Engineer: How does a binder cover exposed hydrophobic strands while accommodating the charged loops around them? That is the problem this site on a DUF3800 domain-containing protein from Dyadobacter poses for a 67-residue minibinder.

Target: MSVSSYDTIRVSADAYGDSFAGIEILDSHKFYSEGKNGKFELRTFITRVKDDPEKGLFNLGFGAWDEVRQIVDDRLRTRNDDMKQILGTVAAIALDFLKKYPVAHLYAEGSTFARTRLYQREISKILEELPIDLQLHGLIRKEDIGFIEFRKGIHFDGFLLSVRNS

Starting binder: DKEEIERYFRELFKKVDKELKEKIEKFKDSDDEDKKERVIYRFDRFKRWFRQFMFAKEHFESFIKKK

Modelled complex:
């Protein structure tokens, strides 16, 4: 198996009640991280700014689901030593979304600098297994450089996944 | 254009902040502290998401034009 991932279950956007002003939820899935520190429910969200005149940019995020409080914690770490499998799961969800919306660009950034660094390290490990019709860019905010093609050895502030030539 | 997009996000941020303050006032004397915490958390997460996304949005517009 080239990329390990967890099984996922789709969650209806209606499960989250009213959209917050300004955010639309286009897709959500849940899956479980289970290991030495216990079982954690993780949820993914693909969202956009409501009424954004630019239709092609979506945010891809995920975090731990707190069932009691009915909230997502995007800073909690499971520490089950499975970040590769978690990110593989998130990537599979992203790929399925891009099949449905091939003009979409999915932006992801960690909730902290440390998490963004962790994402970048794990992305580098799975980069060669990315379908050849997809492209990955990294954002460099310093000196307003912007999005460039993802490369090992460059510290990116965020990541953009899209269909190549879209 | 960039200036219009920045103005749109700024106004949306103000609207969300106003809604948060109004909801907190509604729950000010409430016995349901978990509900109040959920509202605050959701709006705080929304504000952080907007700040991060605003920088990406600015660069995305330039990126798309140059394709």
């Amino acid at each position: 198996m080239s990329v390990s991932s967890y099984d996922t279950i789709r969650v209806s956007a209606d499960a989250y009640g009213d959209s917050f002003a300004g955010i639309e939820i286009l897709d959500s899935h849940k899956f479980y991280s289970e290991g030495k520190n216990g079982k954690f429910e993780l949820r993914t969200f693909i969202t956009r700014v409501k009424d954004d005149p630019e239709k092609g940019l979506f945010n891809l995020g995920f975090g731990a689901w707190d069932e009691v409080r009915q909230i997502v914690d995007d800073r909690l770490r499971t520490r089950n030593d499975d970040m590769k499998q978690i990110l593989g799961t998130v990537a599979a969800i992203a790929l399925d979304f891009l099949k449905k919306y091939p003009v979409a660009h999915l932006y992801a950034e960690g909730s902290t600098f440390a998490r963004t660094r962790l994402y970048q390290r794990e992305i580098s490990k799975i980069l060669e297994e990315l379908p050849i019709d997809l492209q990955l860019h990294g954002l460099i905010r310093k000196e307003d450089i912007g999005f460039i093609e993802f490369r090992k050895g460059i510290h990116f502030d965020g990541f953009l996944l899209s269909v190549r030539n879209s | 254009d960039k200036e219009e997009i920045e103005r749109y996000f700024r106004e949306l941020f103000k609207k969300v902040d106003k809604e948060l303050k109004e909801k907190i006032e509604k729950f000010k004397d409430s016995d349901d502290e978990d509900k109040k915490e959920r509202v605050i958390y959701r709006f705080d997460r929304f504000k952080r998401w907007f700040r991060q996304f605003m920088f990406a949005k600015e660069h995305f517009e330039s990126f798309i034009k140059k394709k």

Analyst: Mostly through its second helix. All structures and binding changes here are computed predictions, not measurements.

Engineer: Can a variant with W49Y, A56W and F60L out-bind the start?

Analyst: No, it is predicted to fall short. Originally, binder Trp49 meets target Ile23 and Val49, Ala56 meets target Tyr107, and Phe60 nestles among target Leu57, His105 and Leu160. The variant has no reliable placement, so no single substitution takes the blame.

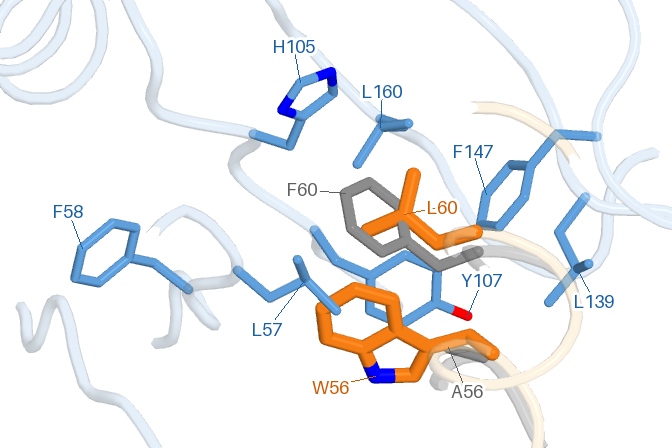
F60L and A56W near target Leu57 and Tyr107, with old side chains gray, new ones orange and target residues blue. In every panel, a dashed line is a polar contact in that particular model; only those that persist from model to model count as bonds in the text.

Engineer: Does R38Q leave binding unchanged?

Analyst: Yes, the prediction is about level. Binder Arg38 lies against target Arg69 and Ile71; glutamine instead hydrogen-bonds to that arginine's backbone, apparently an even trade.

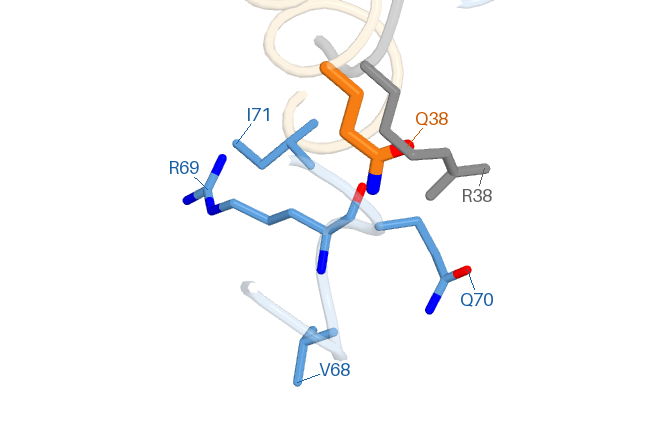
R38Q beside target Arg69 and Ile71.

Engineer: Do L12F, F50N and F53M favour binding or disfavour it?

Analyst: Neither, the prediction suggests. Binder Phe12 reaches target Ile23 from the first helix, Asn50 only grazes the surface, and Met53 trades target Val49 for Phe58 and Tyr107. Losses elsewhere may offset these gains.

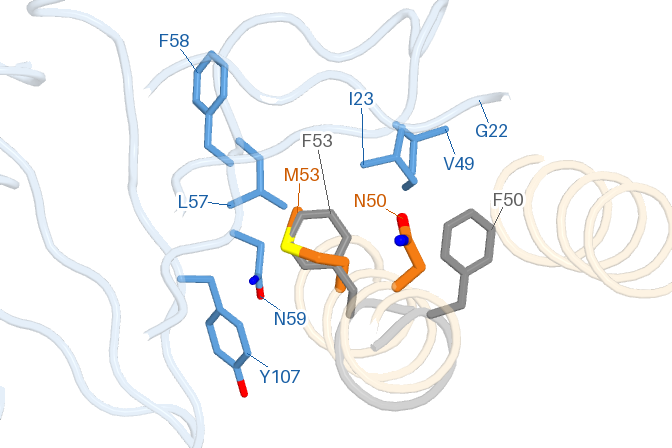
F53M and F50N near target Ile23, Val49 and Phe58.

Engineer: Do F9W, R38K and F60I raise, lower or preserve binding?

Analyst: They lower predicted binding. Binder Phe9 rested on target Val49, Arg38 on target Arg69, and Phe60 on target Leu57. The new contacts are too uncertain to explain the drop.

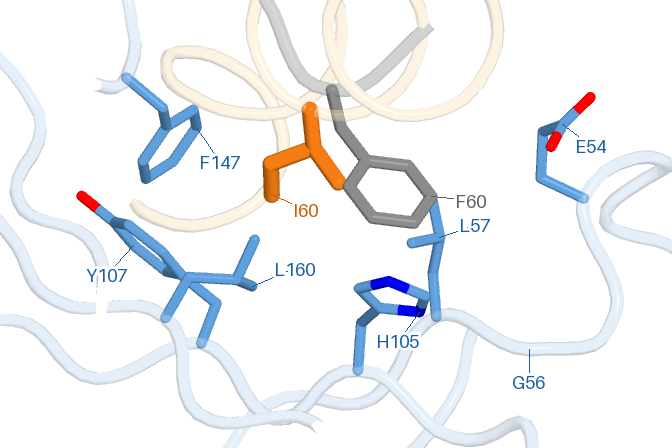
F60I among target Leu57, His105 and Leu160.

Engineer: Can F9L, Q52N and F60M together beat the incumbent?

Analyst: No, modelled binding is weaker, with no dependable docking. Binder Gln52 hydrogen-bonded to the backbone of target Gly110, which shorter asparagine might miss, but Phe60 is also replaced again.

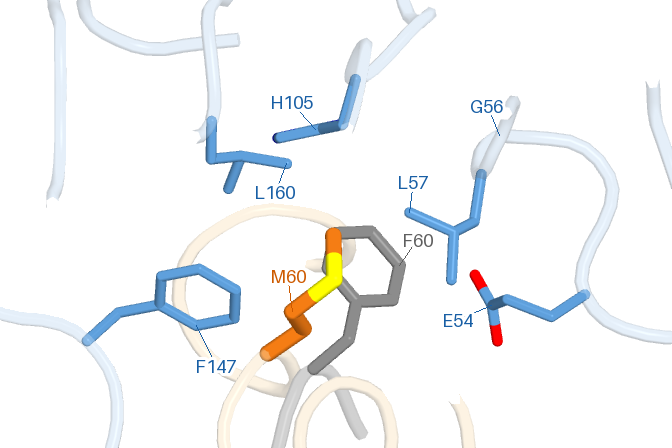
F60M near target Leu57 and His105.

Engineer: Does F9L with F60N leave binding unchanged?

Analyst: No, predicted binding goes down, and the placement is uncertain. The binder gives up aromatic rings that covered target Val49 and Leu57.

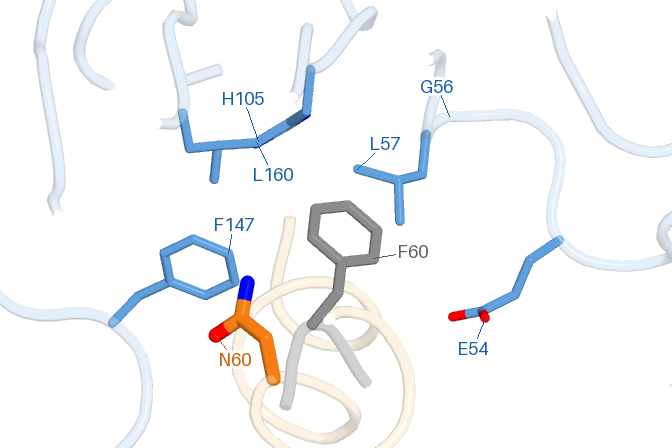
F60N facing target Leu57 and Leu160.

Engineer: Does F60N alone favour binding or disfavour it?

Analyst: It disfavours computed binding. This substitution suffices to leave the docking unresolved, probably because a small polar amide cannot replace a ring between target Leu57 and Leu160.

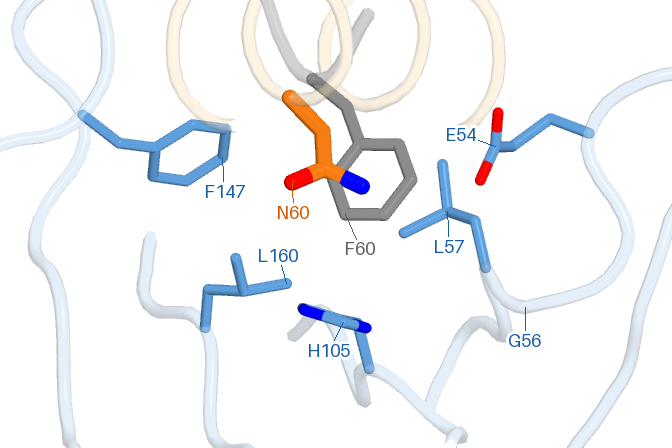
F60N amid target Gly56, Leu57 and His105.

Engineer: Do R42K, F60Y and F63A raise, lower or preserve binding?

Analyst: They are expected to lower it. Binder Arg42 only brushed target Phe20, whereas Phe63 covered target His137, Phe147 and Leu160. Removing that ring while adding a hydroxyl at binder position 60 may spoil the packing, though no trustworthy arrangement emerges.

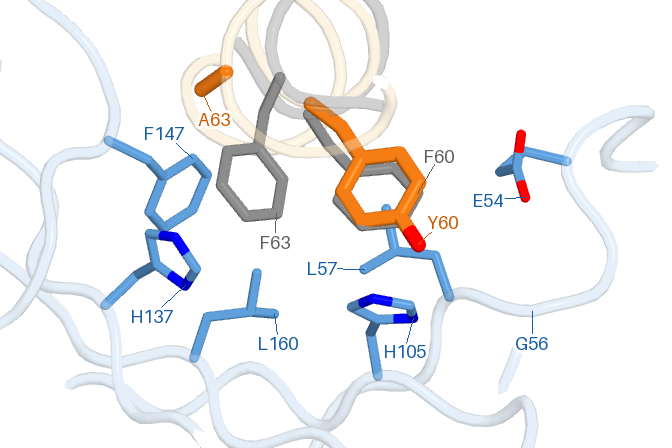
F60Y and F63A near target His137, Phe147 and Leu160.

Engineer: Can a variant with R48K, K57R and I64M out-bind the incumbent?

Analyst: Yes, in the prediction, and all three carry forward. Binder position 48 exchanges a salt bridge with target Asp74 for a hydrogen bond to target Ser111's backbone. Binder Arg57 keeps the bridge to target Asp52, and Met64 settles on target His105, which isoleucine hardly reached. Their contributions cannot be separated.

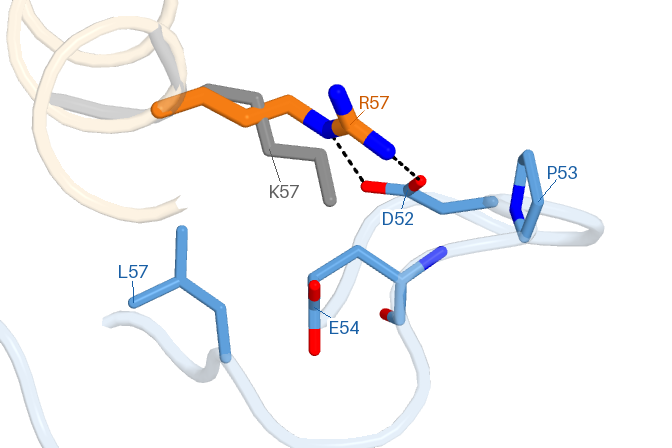
K57R beside target Asp52 and Leu57.

Engineer: Do F9I, V39F and Y41V leave binding unchanged?

Analyst: Yes, roughly, as modelled. Binder Ile9 loses target Val49 and Asp52, position 39 stays off the interface, and Val41 keeps only target Ile71. Binder Arg45 takes over the hydrogen bond to target Val72's backbone, perhaps compensating.

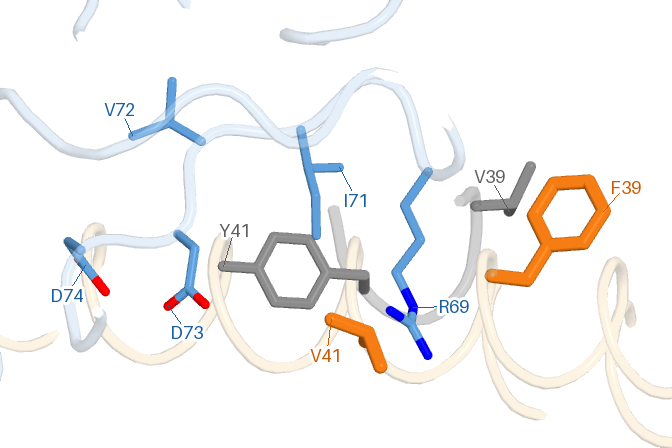
Y41V and V39F with target Ile71 and Val72.

Engineer: Does F53M alone favour binding or disfavour it?

Analyst: It favours predicted binding and joins the incumbent. Binder Met53 retains the ring's contacts with target Val49 and Leu57 and adds target Phe58 and Asn59. A flexible chain may follow these strands better. Its earlier tie came with other substitutions and a different background, which may have masked the benefit.

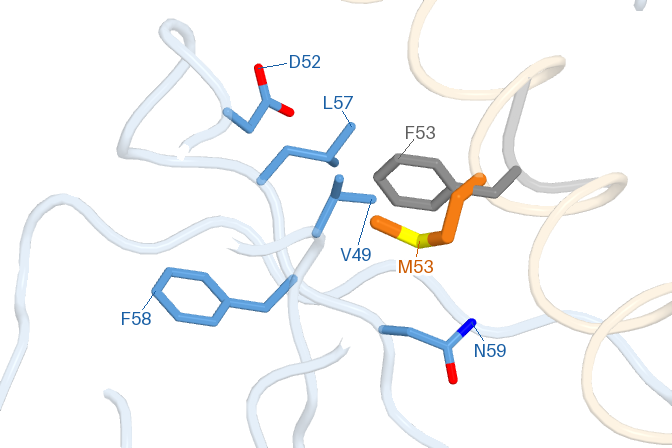
F53M against target Val49, Leu57, Phe58 and Asn59.

Engineer: Do F9I and K48Y raise, lower or preserve binding?

Analyst: They lower modelled binding. Binder Tyr48 removes a positive charge near target Arg75 and hydrogen-bonds to target Ser111, but Ile9 disengages and Tyr41 loses target Val72. Since F9I appeared in a tie, it may not be the sole cause.

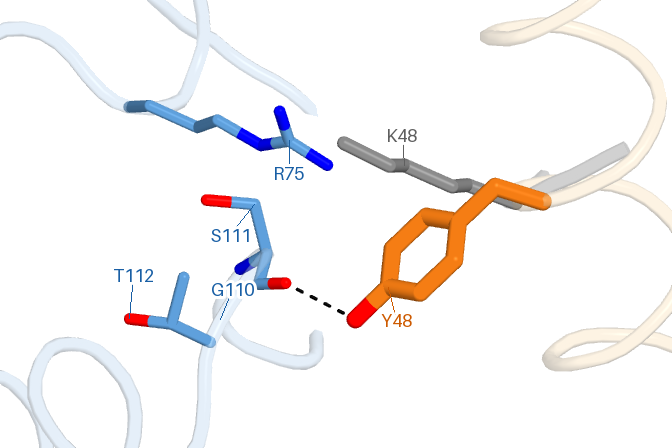
K48Y near target Arg75 and Ser111.

Engineer: Does R51E leave binding unchanged?

Analyst: Yes, essentially, by prediction. Neither side chain at binder position 51 holds a lasting target contact, which probably explains why charge reversal is tolerated.

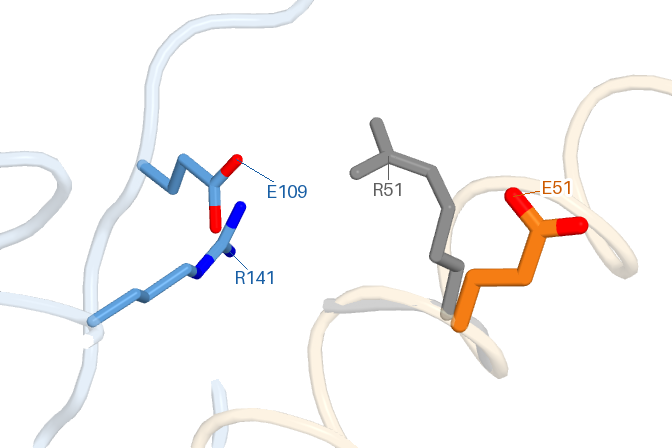
R51E with target Glu109 and Arg141.

Engineer: Does Y41F favour binding or disfavour it?

Analyst: Neither, it seems from the prediction. Binder Phe41 stays on target Ile71 but loses the hydrogen bond to target Val72, suggesting that the hydroxyl is dispensable.

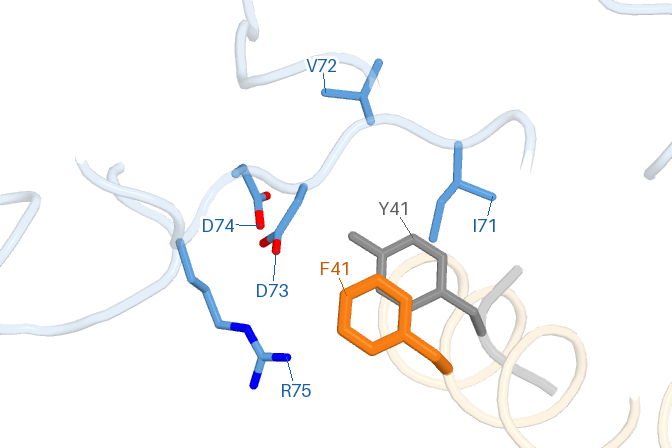
Y41F beside target Ile71 and Val72.

Engineer: Can R42P, H59N and M64Y together beat the incumbent?

Analyst: No, predicted binding falls far short. Binder Arg42 engaged target Asp18 and Phe20, His59 lay against target Leu139 and Phe147, and Met64 against target His105. Proline may disrupt the second helix, but without a credible docked structure that remains a guess.

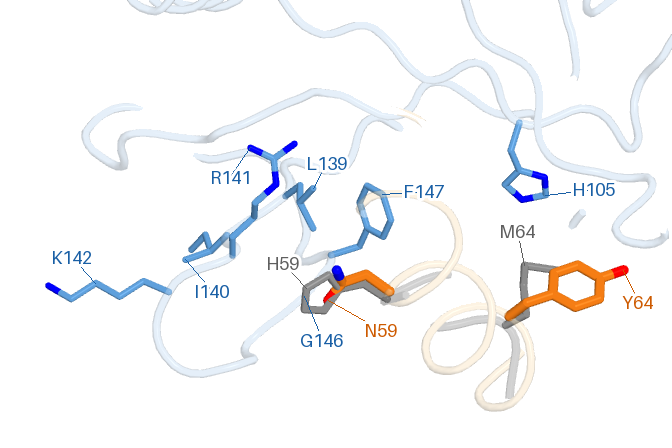
H59N and M64Y near target His105, Leu139 and Phe147.

Engineer: Do W49H, Q52A and R57K leave binding unchanged?

Analyst: No, computed binding goes down. Binder Trp49 spanned target Ile23, Val49 and Asn59 and hydrogen-bonded to target Thr47; histidine makes no stable contact. Binder Ala52 still touches target Glu109, and Lys57 still pairs with target Asp52 despite losing its packing, so the missing large ring is the likeliest cause.

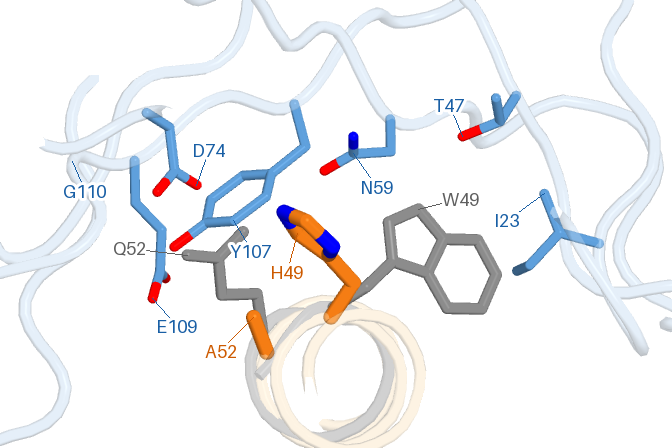
W49H and Q52A near target Ile23, Thr47 and Glu109.

Engineer: Do Y8F and W49Y favour binding or disfavour it?

Analyst: They strongly favour predicted binding, and both are kept. On the first helix, binder Phe8 gives up tyrosine's hydrogen bond to target Lys50's backbone but adds packing on target Val49 and Asp52. Binder Tyr49 retains target Ile23, Asn59 and the Thr47 hydrogen bond. Both rings may seat better, though neither is tested alone. W49Y's earlier setback plausibly came from its companions.

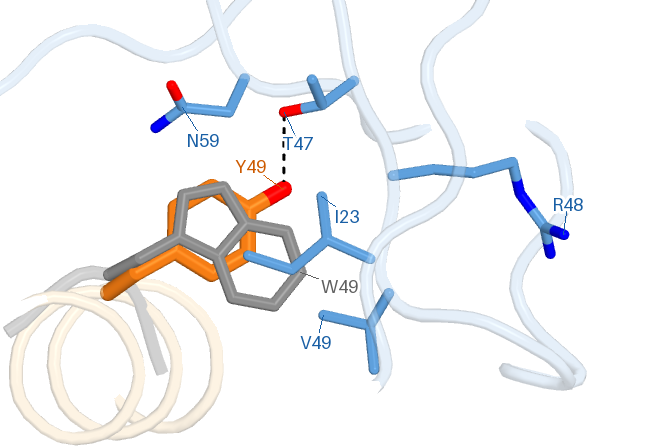
W49Y among target Ile23, Thr47 and Asn59.

Engineer: Does F60Y raise, lower or preserve binding?

Analyst: It lowers predicted binding. Binder Tyr60 gains a hydrogen bond to target His105 but loses target Gly56, Phe147 and Leu160. Accommodating the hydroxyl seems to draw the ring off its hydrophobic patch.

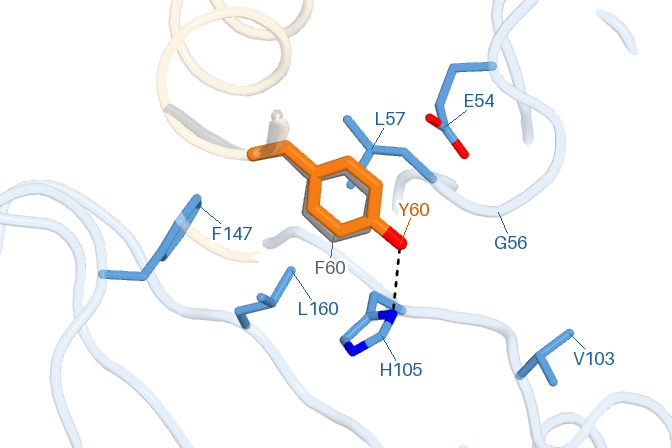
F60Y with target His105, Phe147 and Leu160.

Engineer: Which design comes out best overall?

Analyst: The one carrying Y8F, R48K, W49Y, F53M, K57R and I64M, predicted to bind far better than the start.

Final binder: DKEEIERFFRELFKKVDKELKEKIEKFKDSDDEDKKERVIYRFDRFKKYFRQMMFAREHFESFMKKK

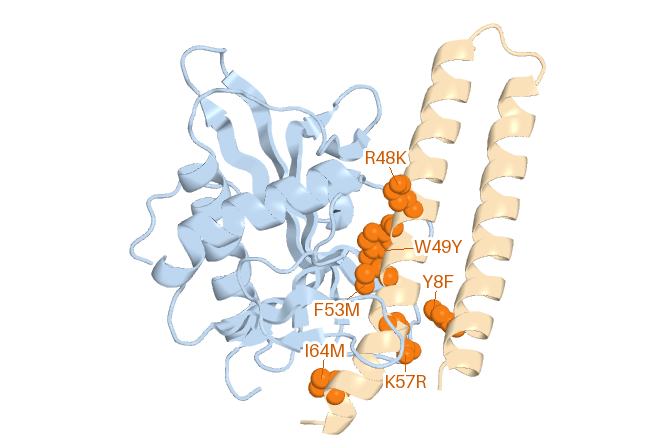
The final complex, with the target pale blue, the binder pale orange and side chains that differ from the start as orange spheres.

Engineer: What does this target want from a binder?

Analyst: The predictions favour close hydrophobic packing on the strands, with polar contacts around it. Binder position 60 prefers phenylalanine: every variant replacing it fares worse, including asparagine and tyrosine alone. Nearby, binder His59 and Phe63 cover target Phe147. Flexible methionine suits binder position 53, and Phe8 works well together with Tyr49, whose ring both packs and hydrogen-bonds to target Thr47. Binder Lys48, Arg57 and Met64 are favoured as a set, preserving the salt bridge to target Asp52.

Binder positions 38, 41 and 51 look tolerant. The predictions argue against added polarity at 60 and, less certainly because those substitutions come in groups, against histidine at 49, alanine at 63 or proline within the second helix.